Engineer: The target is a DNA-binding MarR family transcriptional regulator from Actinomycetes: MGTAEDLELAEALEALLQRVACSQADSDLESMAGRDMSLTQFRCLVALAVEDEAIPIHQLAEQLHMSLPTAGRTIDRLVAQHLVIRREDPHDRRVRRVCVSAEGKQVVTGIDKARHEALLAFVHSLDPSDSARLQDALRPIVGPTSPQQHRLEGRHA

The starting minibinder is: MSDAAAAALIFEIFWTLAPIVPPDSDVDVTLTVDVDPDGEHYDTTLRIRRGDRTTVFRFRAPRRR

Computed backbone of the complex, before any changes:
Amino acid sequence: MGTAEDLELAEALEALLQRVACSQADSDLESMAGRDMSLTQFRCLVALAVEDEAIPIHQLAEQLHMSLPTAGRTIDRLVAQHLVIRREDPHDRRVRRVCVSAEGKQVVTGIDKARHEALLAFVHSLDPSDSARLQDALRPIVGPTSPQQHRLEGRHA
Amino acid sequence: MSDAAAAALIFEIFWTLAPIVPPDSDVDVTLTVDVDPDGEHYDTTLRIRRGDRTTVFRFRAPRRR
Repeated sequence: MGTAEDLELAEALEALLQRVACSQADSDLESMAGRDMSLTQFRCLVALAVEDEAIPIHQLAEQLHMSLPTAGRTIDRLVAQHLVIRREDPHDRRVRRVCVSAEGKQVVTGIDKARHEALLAFVHSLDPSDSARLQDALRPIVGPTSPQQHRLEGRHA
Repeated sequence: MSDAAAAALIFEIFWTLAPIVPPDSDVDVTLTVDVDPDGEHYDTTLRIRRGDRTTVFRFRAPRRR
């Protein structure tokens, strides 16, 4: 059983998370308006969005540790939604390559930008002294920026 | 909690679950966002399927344009 102070802190953190989520919600909901997306579809879309070139479907399946039939079915659904483009390999017509469409890239990058902008707006709404205190409090908890955080955003390119 | 806040939280949970749930597991999570006929609201549905069991969360949120 936590202390009363622990409960009050947990409630404050919950309110903060809700405030940030609410400030980005319209952009997130508009990105998804008219769409039906599974987690597996989202993982494929994100992985393709960081690729510079169309890749073979089997490569995508290997990268995401999914079966080739699952990858194929997932790609079919994303193509039907116009989020992914299927192309023939220029050197082997039997190989199907896939890449994210412009619309698909906007879904992925729009969500990332909306979250970043919501967080910046929240920080800008704070008095400078509150912002400094929050930063000081967070630093020992989050510690040095993890290389793996940067890896998720940049290294798949 | 308002319907808009609930919809935002469900959406955040969906994006948080994406890197955690294995792609070939018996758990399937789907997010659907529709715009109501009046053009003024989102109708948001989160489905969590595990085997034969499905849990559905539905929220209606105001649309800001």

Analyst: All structures and binding outcomes here are predicted from modeled complexes, not measured.

Engineer: The first round is Ala8Val+Val29Asn+Val33His. The binder's Ala8 touches target Ala21 and Cys22. Its Val29 pairs backbones with target Leu39, and its Val33 with Gly34 and Arg35 while contacting Leu29, Met32 and Ala33. Is this tolerated?

Analyst: No, predicted affinity drops, and no reliable pose emerges. Polar replacements for both valines may spoil hydrophobic packing. The start remains the working design.

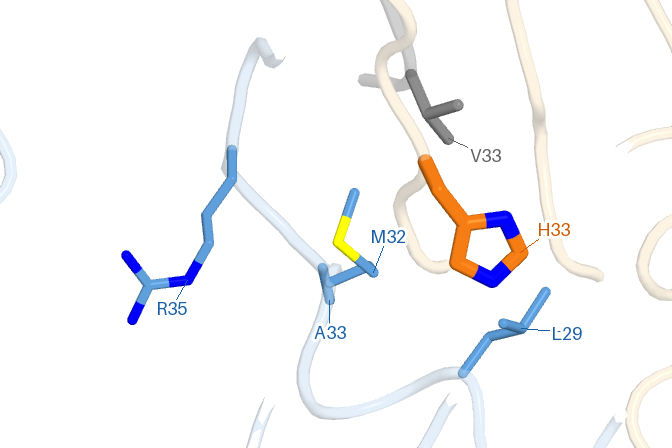
Val33His near target Leu29, Met32 and Ala33, with the old side chain gray, the new orange and target residues blue. In every panel, a dashed line is a polar contact in that particular model; the text goes by what most predictions agree on, which may be fewer bonds.

Engineer: Next is Glu12Trp+Asp24Met+Val33Ala. Glu12 has no steady partner, Asp24 hydrogen-bonds to target Ser67 and Thr70, and Val33 sits as before. Does binding survive intact?

Analyst: No, it is predicted to weaken, with the pose uncertain. Methionine cannot reproduce those hydrogen bonds, and alanine may underfill Val33's site.

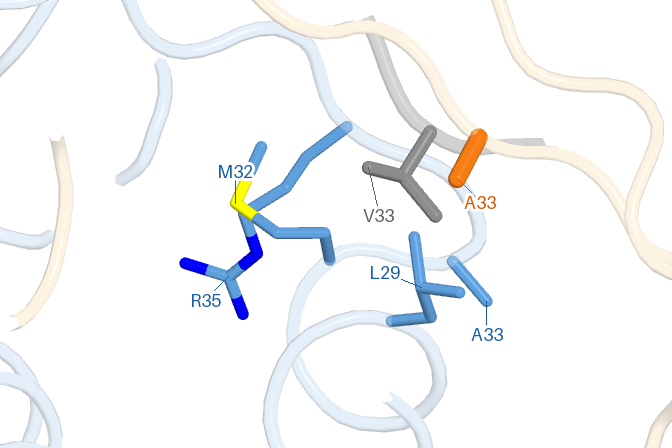
Val33Ala near target Leu29, Met32 and Ala33.

Engineer: In Ala4Arg+Pro19Arg+Thr32Ser, only Thr32 has a steady contact, a hydrogen bond to target Asp36. Does this bind more tightly or loosely than the working design?

Analyst: More tightly, in the prediction, so it is carried forward. Arg4 lies against target Cys22 and forms a salt bridge with Asp26, Ser32 keeps the hydrogen bond, and Arg19 finds no partner. The bridge plausibly helps, though contacts also shift elsewhere.

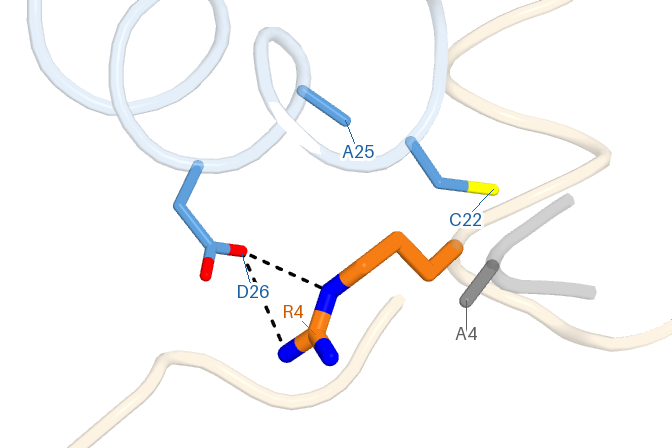
Ala4Arg near target Cys22 and Asp26.

Engineer: Ala8Thr+Glu12Arg+Val35Ala changes Ala8 against target Ala21, the unpartnered Glu12, and Val35, which grazes target Ala33. Tighter or looser?

Analyst: Looser, as modeled, with no dependable pose. Like valine earlier, threonine may crowd position 8, but neither is tested alone.

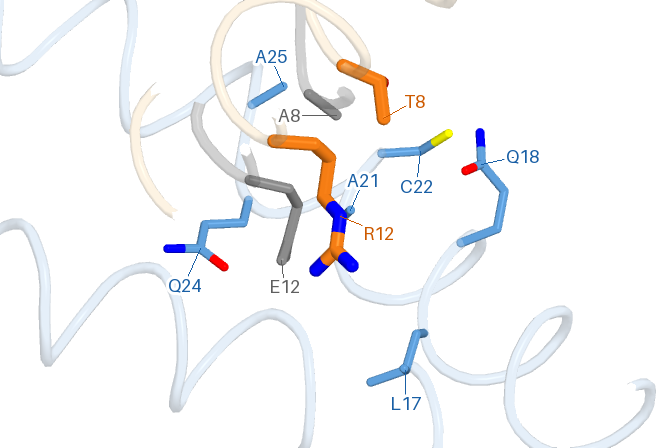
Ala8Thr and Glu12Arg near target Ala21, Cys22 and Gln24.

Engineer: Take Phe11His+Leu17Val. The binder's Phe11 rests on target Asp28, Leu29 and Met32, and its Leu17 on target Leu39. Help, hindrance or neither?

Analyst: A large predicted hindrance, leaving the pose unresolved. Both side chains shrink and histidine is more polar, probably costing hydrophobic contact.

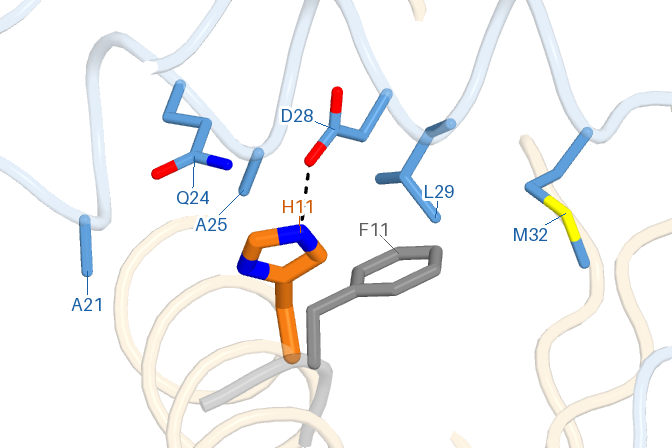
Phe11His near target Asp28, Leu29 and Met32.

Engineer: Val29Ile+Leu31Arg alters the strand residues whose backbones pair with target Leu39 and Met37, respectively. Does it reduce affinity?

Analyst: Yes, predicted affinity falls sharply, and no convincing pose appears. A charge beside the target's methionines may disrupt the pairing, although isoleucine could contribute.

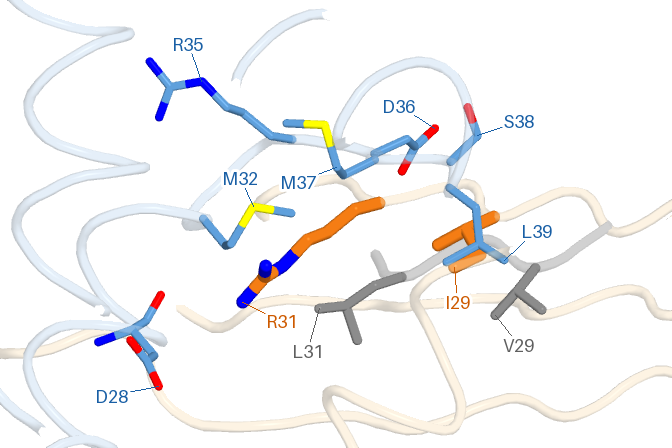
Leu31Arg and Val29Ile, overlaid on the earlier pose, near target Met32, Met37 and Leu39.

Engineer: For Trp15Leu+Asp34Arg, Trp15 contacts target Phe42 and Ile111, while Asp34 brushes target Gly34. Is this tolerated?

Analyst: Yes, and predicted affinity improves, making this the working design. Leu15 retains Phe42, while the binder's Phe11 picks up Ile111. Arg34 hydrogen-bonds to the backbone of target Arg35 and forms a salt bridge with Asp36. Reversing the charge likely suits that acidic neighbor, though the smaller Leu15 may also matter.

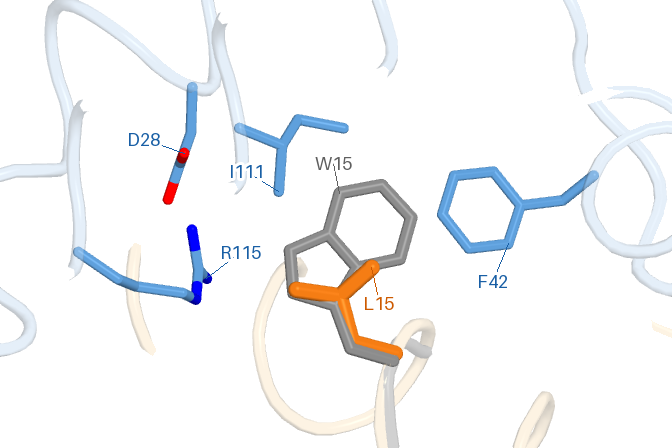
Trp15Leu near target Phe42 and Ile111.

Engineer: Consider Phe11Trp+Glu12Leu+Leu31Ile. Phe11 touches target Asp28, Met32 and Ile111. Glu12 now bonds with target Gln24 and Arg115, despite nearby Asp28, and Leu31 meets target Met32 and Met37. Does binding survive intact?

Analyst: No, the model has it weakening. Trp11 trades Asp28 for Leu29, Leu12 touches target Leu17 and Ala21, and Ile31 keeps its backbone pairing but loses Met32. The missing polar bonds and altered packing could both count.

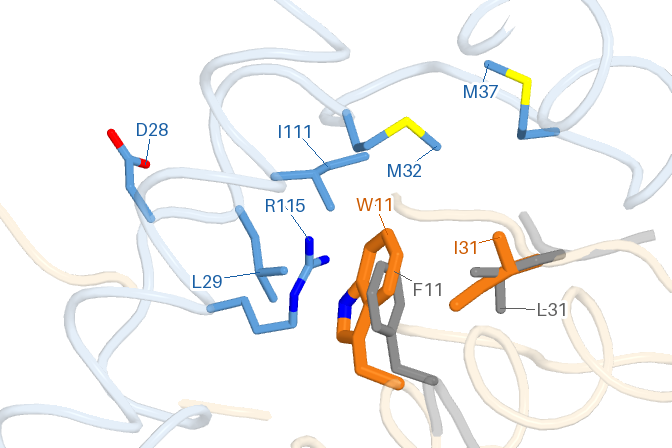
Phe11Trp and Leu31Ile near target Met32, Met37 and Ile111.

Engineer: In Leu17Phe+Pro22Ala+Thr30Val, the binder's Leu17 lies on target Leu39, Pro22 skims target Arg43, and Thr30 skims target Asp36 through Ser38. Is binding stronger or weaker?

Analyst: Weaker, by prediction. Phe17 keeps Leu39 and adds a backbone hydrogen bond to Arg43, Ala22 remains peripheral, and Val30 meets Ser38. These contacts don't explain the decline.

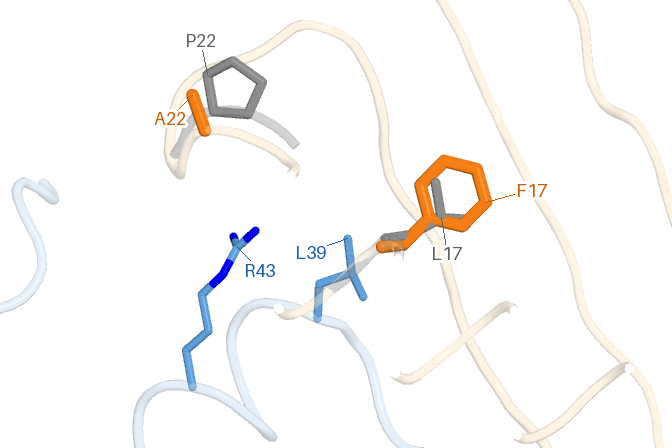
Leu17Phe and Pro22Ala near target Leu39 and Arg43.

Engineer: Arg4Ala+Glu12Phe+Pro23Ala replaces Arg4, bridged to target Asp26, Glu12, bonded to target Gln24 and Arg115, and Pro23, against target His65. Tighter or looser?

Analyst: Looser, as computed. Ala4 has no steady contact, Ala23 makes only glancing ones, and Phe12 leans on target Arg115 and Leu119. That packing apparently cannot replace two salt bridges.

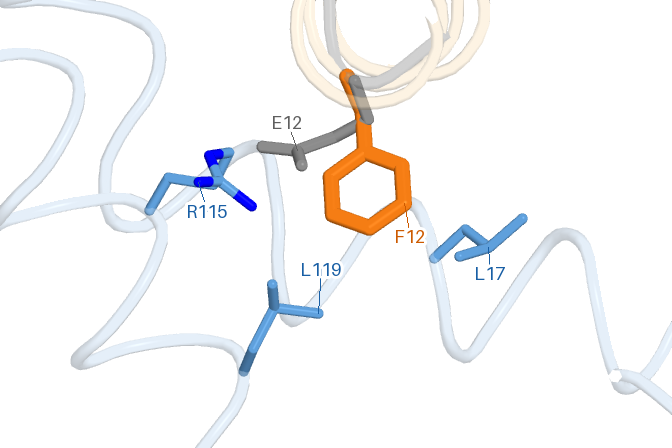
Glu12Phe near target Arg115 and Leu119, with the old binder overlaid on the new pose.

Engineer: With Arg4Ala+Leu15Glu+Arg34Asp, the outgoing arginines bridge to target Asp26 and Asp36, and Leu15 touches target Phe42. What is your verdict?

Analyst: A predicted hindrance. Both bridges disappear, while Glu15 still touches Phe42. Trading positive charge for negative probably suits this acidic surface poorly.

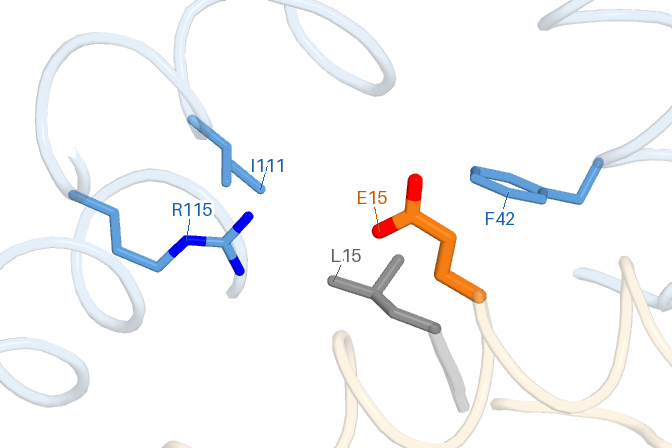
Leu15Glu near target Phe42, Ile111 and Arg115.

Engineer: Arg4Ala+Ile20Leu+Arg34Asp replaces those same bridging arginines, plus Ile20, which has no lasting target contact. Does affinity decrease?

Analyst: Yes, it is expected to. Ala4 and Asp34 only graze the target, and Leu20 gains nothing. The lost bridges are again the likely cause.

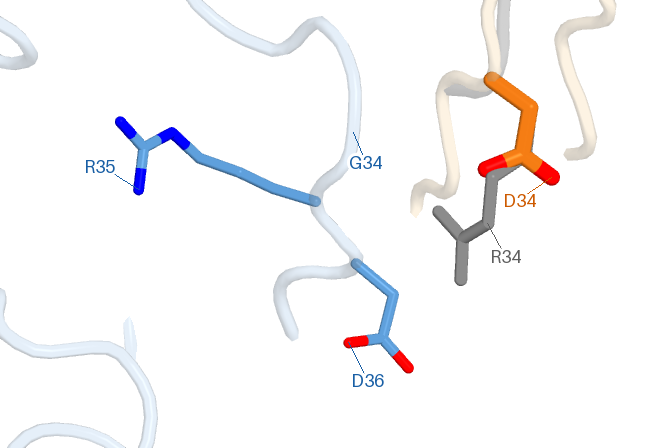
Arg34Asp near target Gly34, Arg35 and Asp36.

Engineer: Leu15Arg+Ile20Leu+Arg34Asp changes Leu15 on target Phe42, the unpartnered Ile20, and Arg34 at target Asp36. Is it tolerated?

Analyst: Yes, with predicted affinity about unchanged, so the working design stays. Arg15 reaches target Phe42 and Ile111 and forms a salt bridge with Asp28, perhaps offsetting the one lost at Asp36. Arg4 is also retained this time.

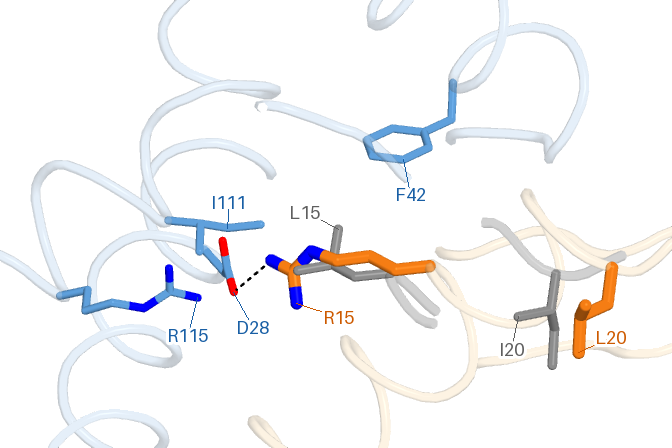
Leu15Arg and Ile20Leu, with target Asp28, Phe42 and Ile111.

Engineer: In Leu9Met+Thr44Ile, Leu9 lacks a steady contact, and Thr44 touches target Leu29. Does binding survive intact?

Analyst: Yes, and it improves in the prediction, so both are kept. Met9 brushes target Ala21, and Ile44 stays on Leu29. Replacing a hydroxyl with hydrocarbon plausibly suits that leucine.

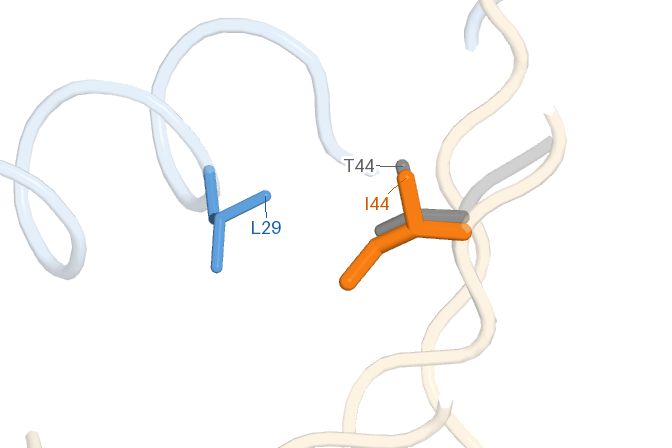
Thr44Ile beside target Leu29.

Engineer: For Asp3Pro+Ile13Leu+Val35Ile, the first two have no steady partners, and Val35 just reaches target Ala33. Is binding stronger or weaker?

Analyst: Stronger, as modeled, and all three are adopted. Ile35 now sits against Ala33, its extra carbon perhaps closing a gap. Pro3 and Leu13 stay unpartnered but might affect the binder's helix.

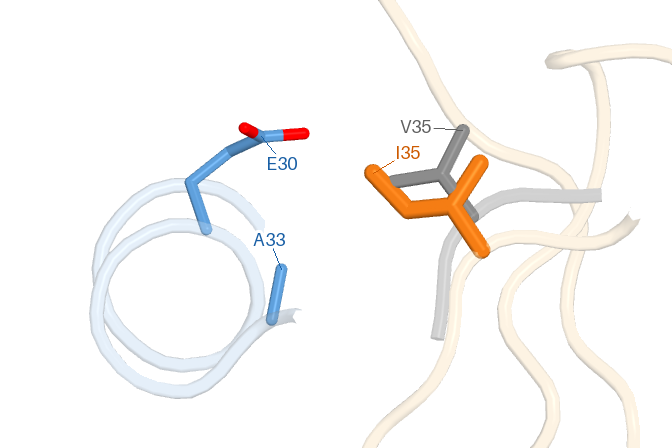
Val35Ile near target Glu30 and Ala33.

Engineer: Phe14Leu+Leu31Gly alters Phe14, which spans target Met37, Ser38, Leu39 and Phe42, and Leu31, backbone-paired with Met37. Tighter or looser?

Analyst: Much looser, by prediction, with no trustworthy pose. Leucine probably covers less of that patch, and flexible glycine may destabilize the pairing strand.

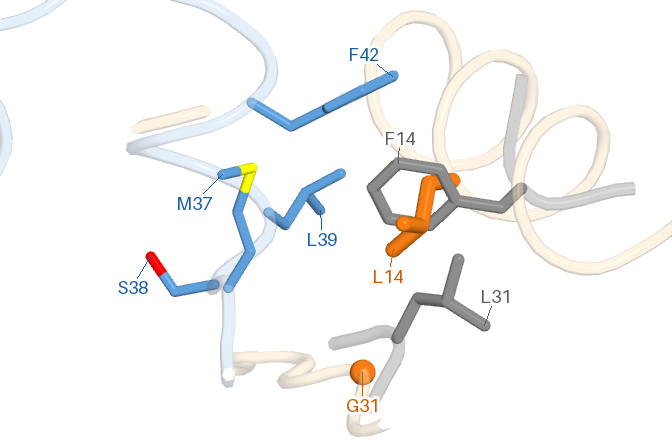
Phe14Leu and Leu31Gly near target Met37, Leu39 and Phe42.

Engineer: Phe57Arg+Phe59Val changes two residues on the binder's third strand, neither in steady contact with the target. Help, hindrance or neither?

Analyst: A predicted help, and both are kept. Neither new residue contacts the target steadily, so the interface offers no explanation. An effect on the binder's fold is possible.

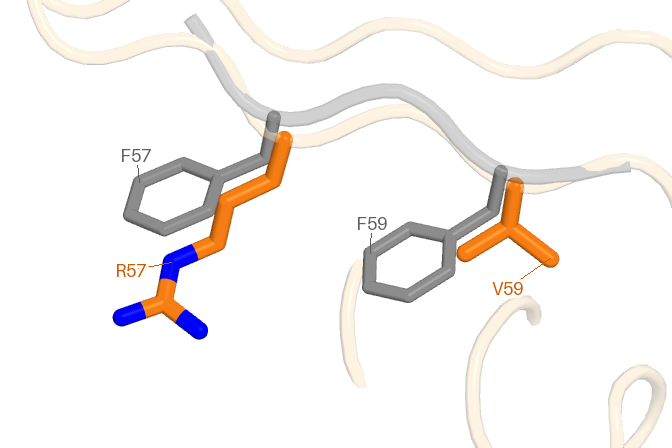
Phe57Arg and Phe59Val, with no target residue close enough to draw.

Engineer: Which design is best overall?

Analyst: That one, with a confident modeled interface and far better predicted binding than the start: MSPRAAAAMIFELFLTLARIVPPDSDVDVTLSVRIDPDGEHYDITLRIRRGDRTTVRRVRAPRRR

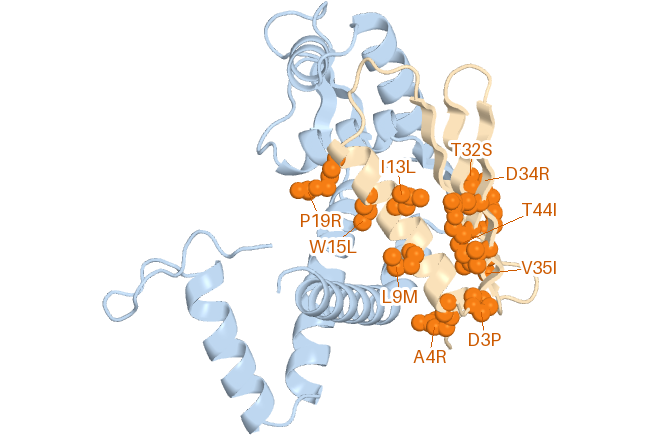
The final complex, target pale blue and binder pale orange, with side chains changed from the start as orange spheres.

Engineer: What does this target want from a binder?

Analyst: The predictions favor a hydrophobic helix face beside a backbone-paired strand. On the binder, Phe11 covers target Met32 and Ile111, Phe14 spans Met37 through Phe42, and Leu15 and Leu17 meet Phe42 and Leu39. Binder Val29, Leu31 and Val33 pair with the target's stretch from Gly34 to Leu39, while Ile35 and Ile44 add nonpolar contact with Ala33 and Leu29.

They also favor complementary charges: binder Arg4 and Arg34 for target Asp26 and Asp36, and binder Glu12 for target Arg115. Position 15 can accommodate arginine, reaching target Asp28.

Every substitution comes in combination, so individual effects remain inferences. Still, the predictions argue against shrinking binder Phe11 or Phe14, enlarging Ala8, putting polar residues or glycine at 29, 31 or 33, and removing salt bridges without replacement.